Fitting a nanobody to a helical face of mixed charge

The site on this target is a largely helical surface where acidic and basic side chains lie among methionines, leucines and isoleucines. A binder has to cover nonpolar surface without stranding the neighboring charges, which are costly to take out of water. The target is a protein from the Bacteroidota/Chlorobiota group annotated as a nuclear pore complex subunit, and the sequence may be one domain of it. All structures and binding effects here are computed, and none has been tested by experiment.

Target sequence: MSEPINLEKTKNSPEIILDKGASIFKIAGRSIVEDPKDFYTPIYNWIEDYIKAPLKATNFVFDLEYFNSSSARQIMEIIMLLEKIPATGNKVKVDWLYEEGDEMSKERGDEIKLVSKLDFEIKEYPAEDF

Starting nanobody: QVQLQESGGGLVQAGGSLRLSCAASGSISDFDSLDWDRQAPGKQRELVATIYRSGSTVYADSVKGRFTISRDNAKNTVYLQMNSLKPEDTAVYYCNAKEVRGILDIEDYWGQGTQVTVSS

Predicted complex (target, then binder):
């Protein structure tokens, strides 16, 4: 089993936590990286290895503020990988979180949910005061 | 546009083996996943096996240890080796190839299916 991935977010790249032992699967922040395919390839490979022997229940969390079209392709590839988990006899759920007022993130989540075969829940959280 | 054609189905006794082939009219190296699905009469289509672009594989619990998916990129062909066949494996088997280009931009190709019948 692959070592956990724990990447801190930057202005242009998301936080990524992929940790089977801790049961944490999260991609959060902004994805406007220069080369999204290069950035996401290790993430994709980790998940491919994980689904060979996944946990009985996987809760995968997305909390994305912005992402470019190339990142959208990579995110959708991740969703398609997760869709293979139920065939292994294990459960998977996606929580798509968006901040109150973030209409674009909500719309992206709605689009993915519409085409996804996963148990997919879209959840709003409050905007912080400024 | 890619066309997929399955072959190798037929009637086989329980405990026997079959090898299914899925020939593509174009390159299969660019697909994100290549799947075998099956559908028994009166049941929903279900995933049997997946092989990803990376070569990683996933199997349904019901076939793990008995079936092996493989690919030959030079021949543009996907295979399903089915061993220790059981009557419950009786179904039409479909080849599926997907390329994800964006959230609403998924190329999704299906073959016509090949019948596998396992008699007891």
């Amino acid at each position: 089993m692959s070592e956990p991935i724990n990447l801190e977010k930057t202005k242009n790249s998301p936080e990524i936590i992929l940790d089977k032992g801790a049961s944490i699967f999260k991609i959060a922040g902004r994805s406007i990286v220069e080369d999204p395919k290069d950035f996401y390839t290790p993430i994709y490979n980790w998940i491919e290895d994980y689904i060979k022997a996944p946990l009985k229940a996987t809760n995968f969390v997305f909390d994305l503020e912005y992402f470019n079209s190339s990142s959208a392709r990579q995110i959708m590839e991740i969703i398609m990988l997760l869709e293979k988990i139920p065939a292994t006899g294990n459960k998977v759920k996606v929580d798509w979180l968006y901040e109150e007022g973030d209409e674009m993130s909500k719309e992206r989540g709605d689009e993915i949910k519409l085409v996804s075969k996963l148990d997919f829940e879209i959840k709003e959280y409050p905007a912080e005061d400024f | 546009q890619v066309q997929l054609q399955e072959s190798g189905g037929g009637l086989v006794q329980a405990g026997g083996s079959l090898r299914l082939s899925c020939a593509a009219s174009g390159s299969i190296s660019d697909f994100d996943s290549l799947d075998w699905d099956r559908q028994a009469p009166g049941k929903q289509r279900e995933l049997v096996a997946t092989i990803y672009r990376s070569g990683s594989t996933v199997y349904a619990d019901s076939v793990k240890g008995r079936f092996t998916i493989s690919r030959d990129n030079a021949k543009n062909t996907v295979y399903l080796q089915m061993n220790s066949l059981k009557p419950e494996d009786t179904a039409v088997y479909y080849c599926n190839a997907k390329e994800v280009r964006g959230i609403l931009d998924i190329e999704d190709y299906w073959g016509q299916g090949t019948q596998v019948t396992v008699s007891s």

Residues are numbered sequentially along each chain, without an antibody numbering scheme. Every mutation is in the nanobody, whose binding loops are CDR1, CDR2 and CDR3. Each variant is made from and compared with the parent sequence, the best design up to that point.

1. Which way does R101P shift predicted affinity for the target? Result: Downward, by a large margin. Arg101 in CDR3 only grazes the target's Arg73, yet the proline variant has no reliable bound model. So faint a contact does not explain the loss. Proline restricts the backbone and removes an amide hydrogen, which may disturb the loop. The parent sequence stays.

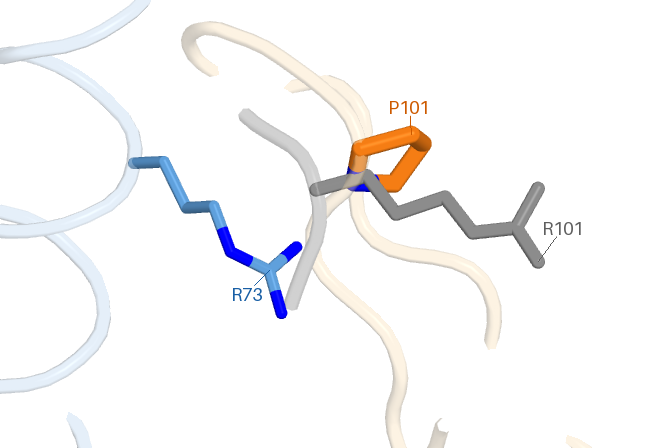
R101P beside the target's Arg73, with the old side chain in gray, the new one in orange and target residues in blue. Each close-up shows one of several predicted models, with close polar atoms joined by dashes; some don't hold up in repeat predictions, and the text doesn't count them.

2. Does V100M hurt or help binding? Result: It hurts, and the predicted loss is large. Val100 in CDR3 rests against the target's Met76, Glu77 and Met80, while the methionine variant cannot be placed with confidence. Both side chains are nonpolar, so shape may be what matters: valine is short and branched, methionine long and flexible. Valine is kept.

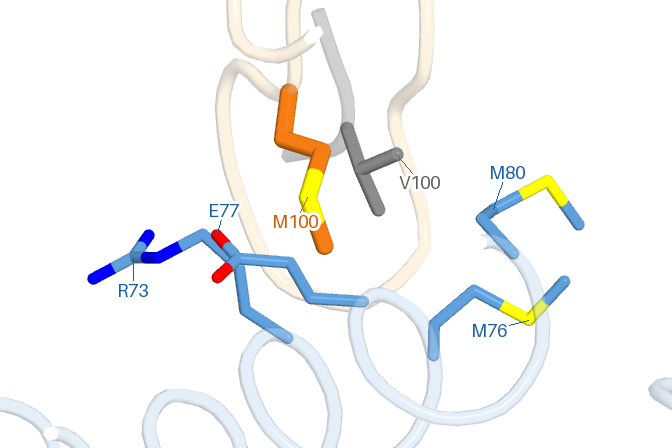
V100M laid onto the parent's pose, near the target's Arg73, Met76, Glu77 and Met80.

3. Would D35Y+T50K+L104Y hurt the nanobody's grip? Result: Yes, it is expected to weaken binding greatly. In the parent sequence, Asp35 in CDR1 forms a salt bridge with the target's Lys84, Thr50 in CDR2 lies against the same lysine, and Leu104 in CDR3 touches the target's Glu111. The variant yields no dependable complex. Removing an acid and adding a base beside Lys84 is a plausible cause, though no mutation is isolated. All three are dropped.

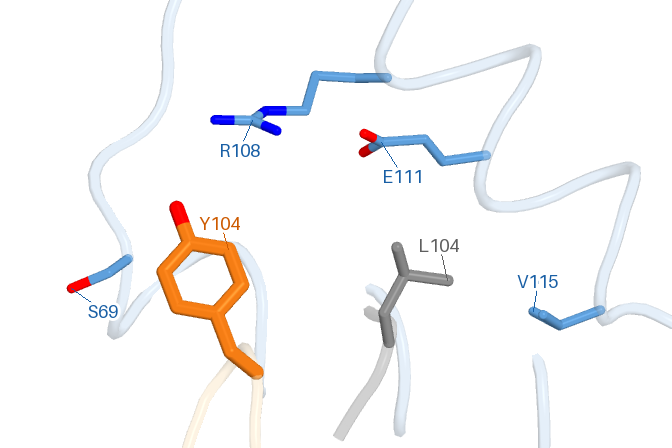
L104Y laid onto the parent's pose, near the target's Ser69, Arg108, Glu111 and Val115.

4. Would Y52P+G102S+I106P help or hurt the interaction? Result: Hurt, severely, according to the prediction. Tyr52 in CDR2 covers the target's Glu48, Leu81 and Lys84. In CDR3, Gly102 brushes the target's Arg73 and Met76, and Ile106 its Met76 and Met80. The variant's placement is uncertain. Adding two prolines and removing a glycine could reshape both loops, but the blame cannot be divided. The parent sequence is unchanged.

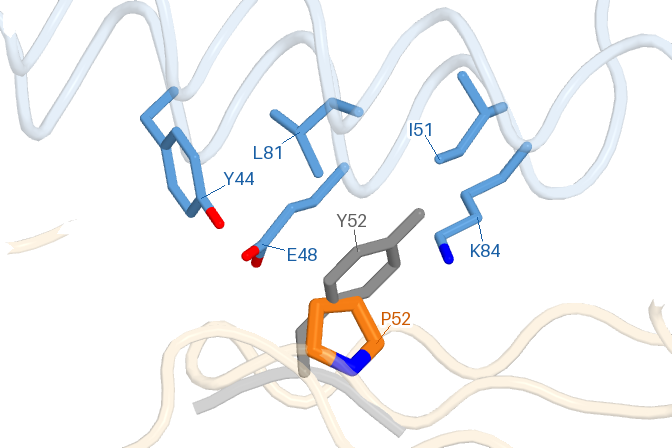
Y52P laid onto the parent's pose, near the target's Glu48, Leu81 and Lys84.

5. Predict the direction in which D35Y+S56K+V58Y moves affinity. Result: Downward; affinity likely drops steeply. Asp35 again gives up the charge that pairs with the target's Lys84. In CDR2, Ser56, which lies against the target's Glu48, and Val58, against its Ile51, both become much larger. No credible bound arrangement emerges. Both variants containing D35Y fare badly, which suggests that the salt bridge matters without proving it. None of these mutations is retained.

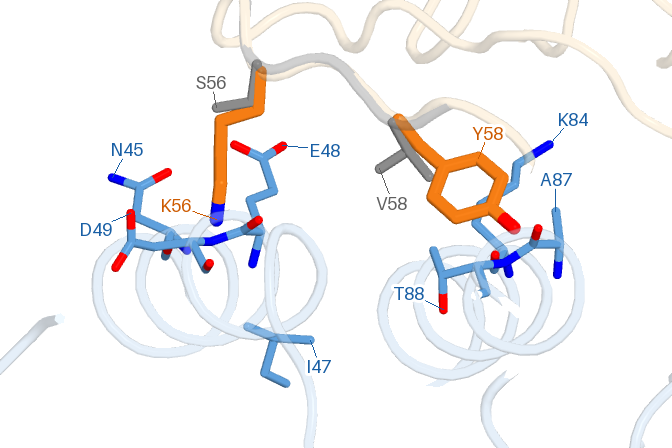
V58Y and S56K laid onto the parent's pose, near the target's Glu48, Asp49, Lys84 and Thr88.

6. Say whether T57R+V58I+G102I hurts or helps binding. Result: It hurts, with a large computed loss. Thr57 in CDR2 scarcely reaches the target's Lys52, Val58 meets its Ile51, and Gly102 skims its Arg73 and Met76. The variant has no trustworthy pose. Arginine may be repelled by Lys52, or isoleucine may not fit where glycine was. The parent sequence stands.

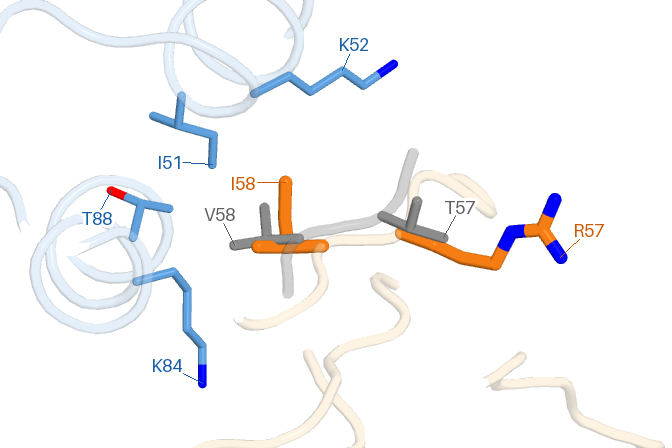
V58I and T57R near the target's Ile51, Lys52, Lys84 and Thr88.

7. Would T57Y+Y59L+V100R hurt the grip on the target? Result: Yes, predicted binding is far weaker. The CDR2 residues Thr57 and Tyr59 are peripheral, the first just reaching the target's Lys52 and the second its Ala87 and Thr88. Val100 is more closely engaged, on the target's Met76, Glu77 and Met80. The variant finds no convincing placement. A long side chain at position 100 is a reasonable suspect, given V100M, but the other mutations may contribute. The set is discarded.

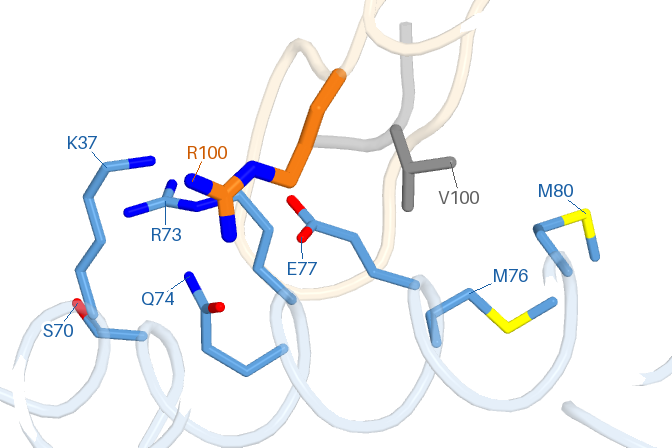
V100R laid onto the parent's pose, near the target's Arg73, Met76, Glu77 and Met80.

8. Would Y52R help or hurt the interaction? Result: Hurt; the modeled penalty is large. The ring of Tyr52 spans the target's Glu48, Leu81 and Lys84, and with arginine the complex is no longer reliably modeled. Although arginine could in principle pair with Glu48, it would also bring a positive charge near Lys84 and the nonpolar Leu81, which may be the difficulty. Tyr52 remains.

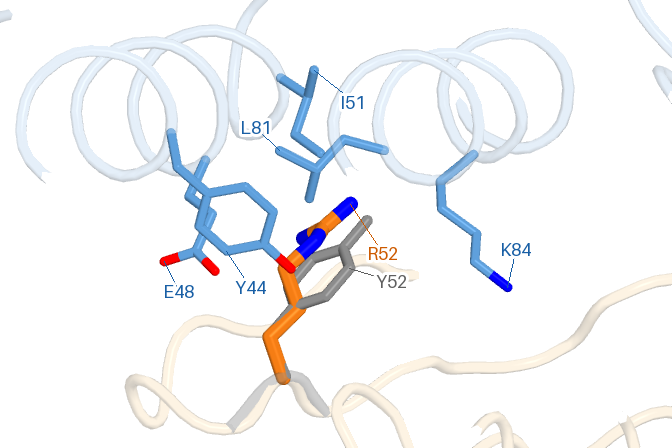
Y52R laid onto the parent's pose, near the target's Glu48, Leu81 and Lys84.

9. Which way does T57R+V58P+L104F shift affinity? Result: Downward; a large drop is predicted. The mutations replace Thr57 near the target's Lys52, Val58 on its Ile51 and Leu104 on its Glu111, leaving no well-defined bound structure. Proline may distort the end of CDR2, and arginine again sits near a lysine. The effect of phenylalanine cannot be read from this combination. Nothing is carried forward.

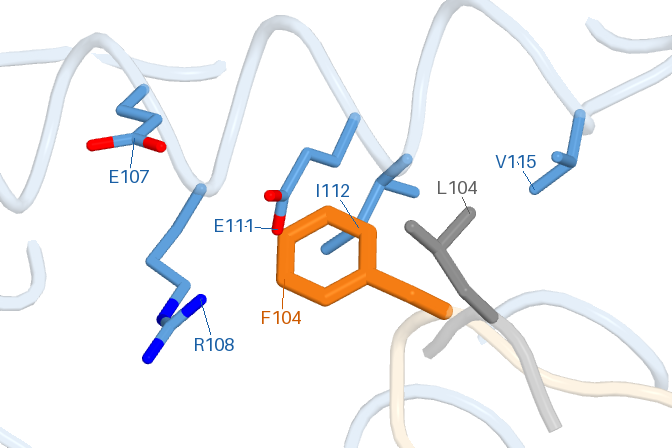
L104F laid onto the parent's pose, near the target's Arg108, Glu111, Ile112 and Val115.

10. Does K98R hurt or help binding? Result: It helps, in the prediction. Lys98 in CDR3 has no steady contact with the target, whereas Arg98 lies against the target's Met80 and forms a salt bridge with its Glu83. In this setting, arginine's longer reach may be what engages that surface. The gain comes despite the nearby positive charge of the target's Lys117 and the loss of packing between framework Asp61 and the target's Thr88. This variant becomes the parent sequence.

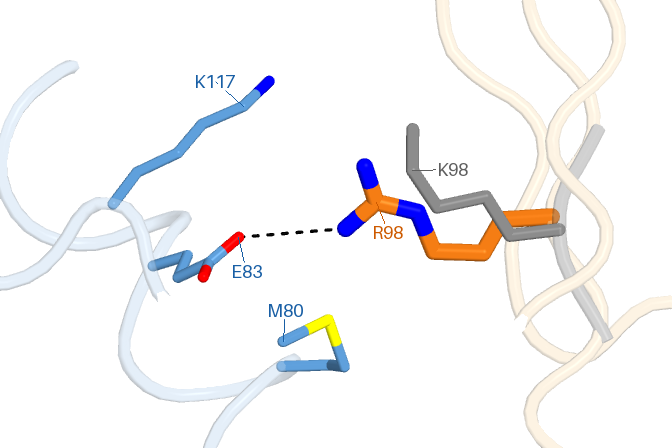
K98R near the target's Met80, Glu83 and Lys117.

11. Would D32F hurt the nanobody's grip? Result: No, it is expected to improve it. Asp32 in CDR1 holds a negative charge close to the target's Glu77. Phe32 removes that repulsion and settles against the target's Glu77, Met80 and Leu81. The nanobody's Arg53 also gains a salt bridge with Glu77, while its Val100 loses contact with Met80. Trading a mismatched charge for nonpolar packing probably accounts for the improvement. D32F joins K98R in the parent sequence.

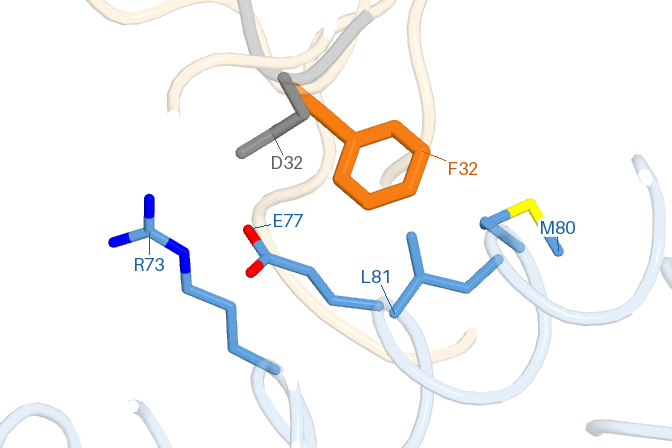
D32F near the target's Arg73, Glu77, Met80 and Leu81.

12. Would Y52L+E99Q+I103D help or hurt the interaction? Result: Help; predicted binding improves. Leu52 keeps the contacts with the target's Glu48 and Leu81 but no longer covers its Lys84. In CDR3, Gln99 brushes the target's Met80, where Glu99 had no steady partner. Ile103 lies on the target's Phe67, Ala72, Met76, Arg108, Glu111 and Ile112; Asp103 instead hydrogen-bonds to its Ser69, and the neighboring Leu104 covers much of the vacated patch. The nanobody's Ser33 and Ser56 gain hydrogen bonds to the target's Lys84 and Lys52, respectively. Its Arg98 leaves Met80, and its Val100 exchanges a backbone hydrogen bond to the target's Arg73 for packing. No single mutation can take the credit, and all three enter the parent sequence.

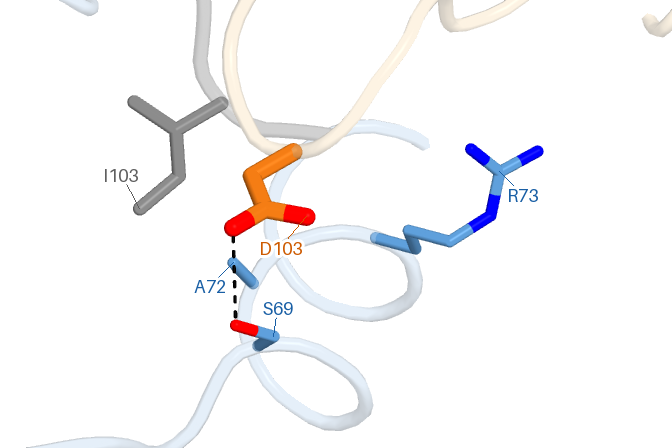
I103D near the target's Ser69, Ala72 and Arg73, with the previous nanobody laid onto the new pose.

13. Predict the direction in which S29A+R98K+D103L moves affinity. Result: Neither direction; affinity is likely about the same. Position 29 in CDR1 has no steady contact as serine or alanine. Lys98 loses the salt bridge to the target's Glu83 but touches its Met80. Leu103 trades the hydrogen bond with the target's Ser69 for packing on its Phe67, Ala72 and Ile112, while Leu104 withdraws from Ala72 and Met76. The two leucines appear to compete for one patch, so gains and losses may cancel. The parent sequence stays.

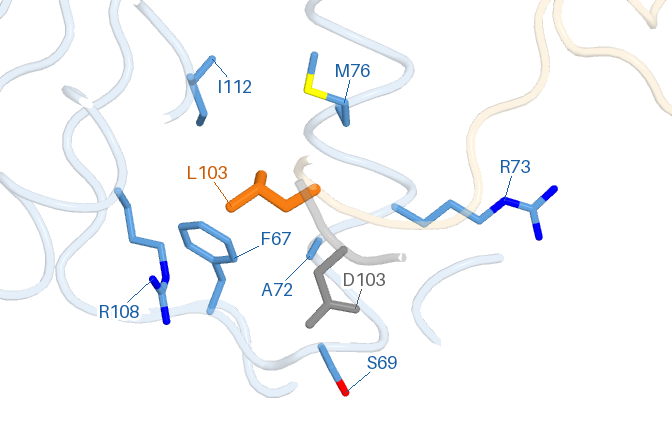
D103L near the target's Phe67, Ser69, Ala72 and Ile112.

14. Say whether R101A+L104F+D105G hurts or helps binding. Result: Neither, in the model. Position 101 has no steady partner before or after, and Gly105 gives up only a faint contact with the target's Val115. Phe104 covers much the same surface as leucine, gaining the target's Phe67 and losing its Met76. That alanine is tolerated here suggests the earlier trouble at position 101 came from proline itself, although the parent sequence has since changed. These mutations are not adopted.

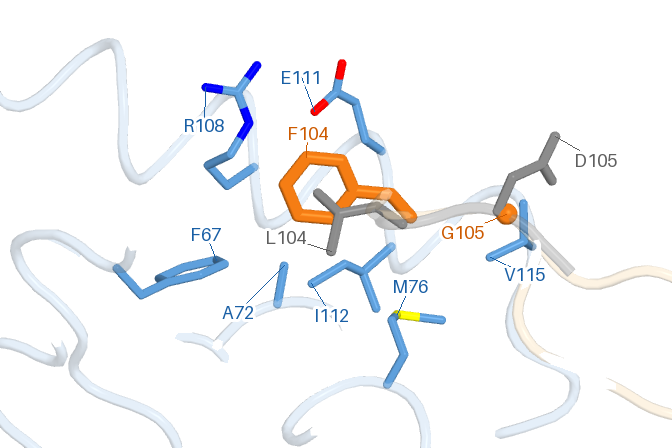
L104F and D105G near the target's Phe67, Met76, Ile112 and Val115.

15. Would R98K on its own hurt the grip? Result: No, predicted binding holds steady. Lysine loses the salt bridge with the target's Glu83, rests on its Met80 and remains near its Lys117. Elsewhere, the nanobody's Asp103 pairs with the target's Arg108 and its Val100 regains Met80, while its Leu104 leaves the target's Arg108 and Glu111. Reversing a helpful mutation thus costs nothing evident, perhaps because the interface now has more support elsewhere. Arg98 is kept.

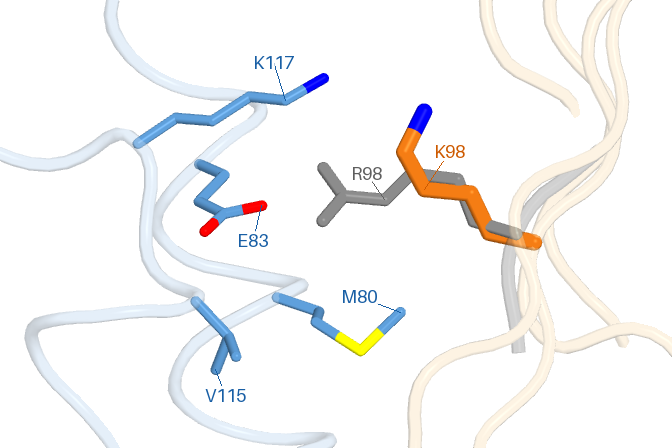
R98K near the target's Met80, Glu83, Val115 and Lys117.

16. Would R98Q help or hurt the interaction? Result: Neither, really; the prediction barely changes. Glutamine gives up both the attraction to the target's Glu83 and the repulsion from its Lys117. Instead it lies on the target's Met80 and hydrogen-bonds to its Lys84. The nanobody's Val100 gains contacts with the target's Arg73 and Met80, while its Asp103 loses the hydrogen bond to the target's Ser69. A positive charge at position 98 seems dispensable in this setting. The parent sequence is retained.

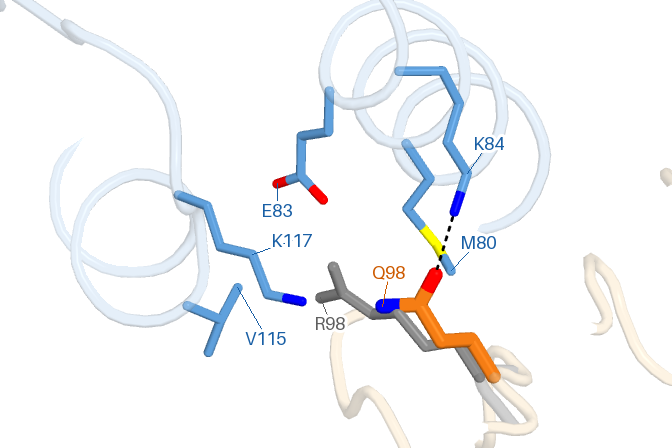
R98Q near the target's Met80, Glu83, Lys84 and Lys117.

17. Which way does L104Y shift affinity? Result: Neither way; affinity is likely unchanged. Like leucine, tyrosine lies on the target's Ala72, Arg108 and Ile112. It exchanges the target's Met76 and Glu111 for its Phe67 and adds a hydrogen bond to Arg108, apparently an even trade. This hints that the other mutations drove the loss in variant 3, though that variant has a different parent. Leu104 stays.

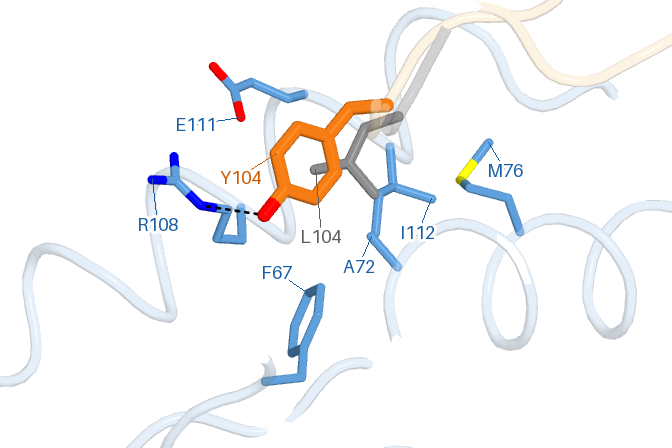
L104Y near the target's Phe67, Ala72, Arg108 and Ile112.

The best design overall is variant 12, which carries D32F+Y52L+K98R+E99Q+I103D. It is predicted to bind far better than the starting nanobody, and its interface is modeled with confidence.

Final nanobody: QVQLQESGGGLVQAGGSLRLSCAASGSISDFFSLDWDRQAPGKQRELVATILRSGSTVYADSVKGRFTISRDNAKNTVYLQMNSLKPEDTAVYYCNARQVRGDLDIEDYWGQGTQVTVSS

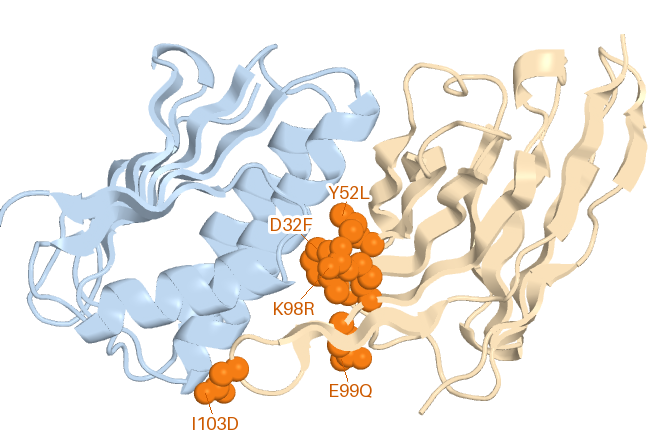
The whole final complex, with the target in pale blue, the nanobody in pale orange and the side chains that differ from the start as orange spheres.

For this target, the predictions favor nonpolar cover on the helices with matched polar groups around it. Phenylalanine at nanobody position 32 lies on the target's Tyr44, Glu77, Met80 and Leu81, and leucine at 52 shares Leu81. In CDR3, compact Val100 and Ile106 meet the target's Met76, while position 104 covers the patch around its Ala72 and Ile112 about equally well as leucine, phenylalanine or tyrosine. The nanobody's Val58 rests on the target's Ile51, and framework Leu47 and Asp61 meet its Ala87.

Among the polar contacts, the target's Lys84 takes the nanobody's Asp35 and Ser33, its Glu77 takes Arg53, and its Glu48 and Lys52 take Ser54 and Ser56, respectively. Arginine at nanobody position 98 helps the starting sequence, but lysine or glutamine serves as well in the final setting. Position 103 appears to accept either aspartate or leucine.

The predictions argue against an acid at nanobody position 32, arginine at 52, a longer side chain at 100 and proline at 101. On the weaker evidence of combined mutations, they also favor keeping Asp35 and Gly102, and avoiding other loop prolines or new positive charges beside the target's Lys52 and Lys84.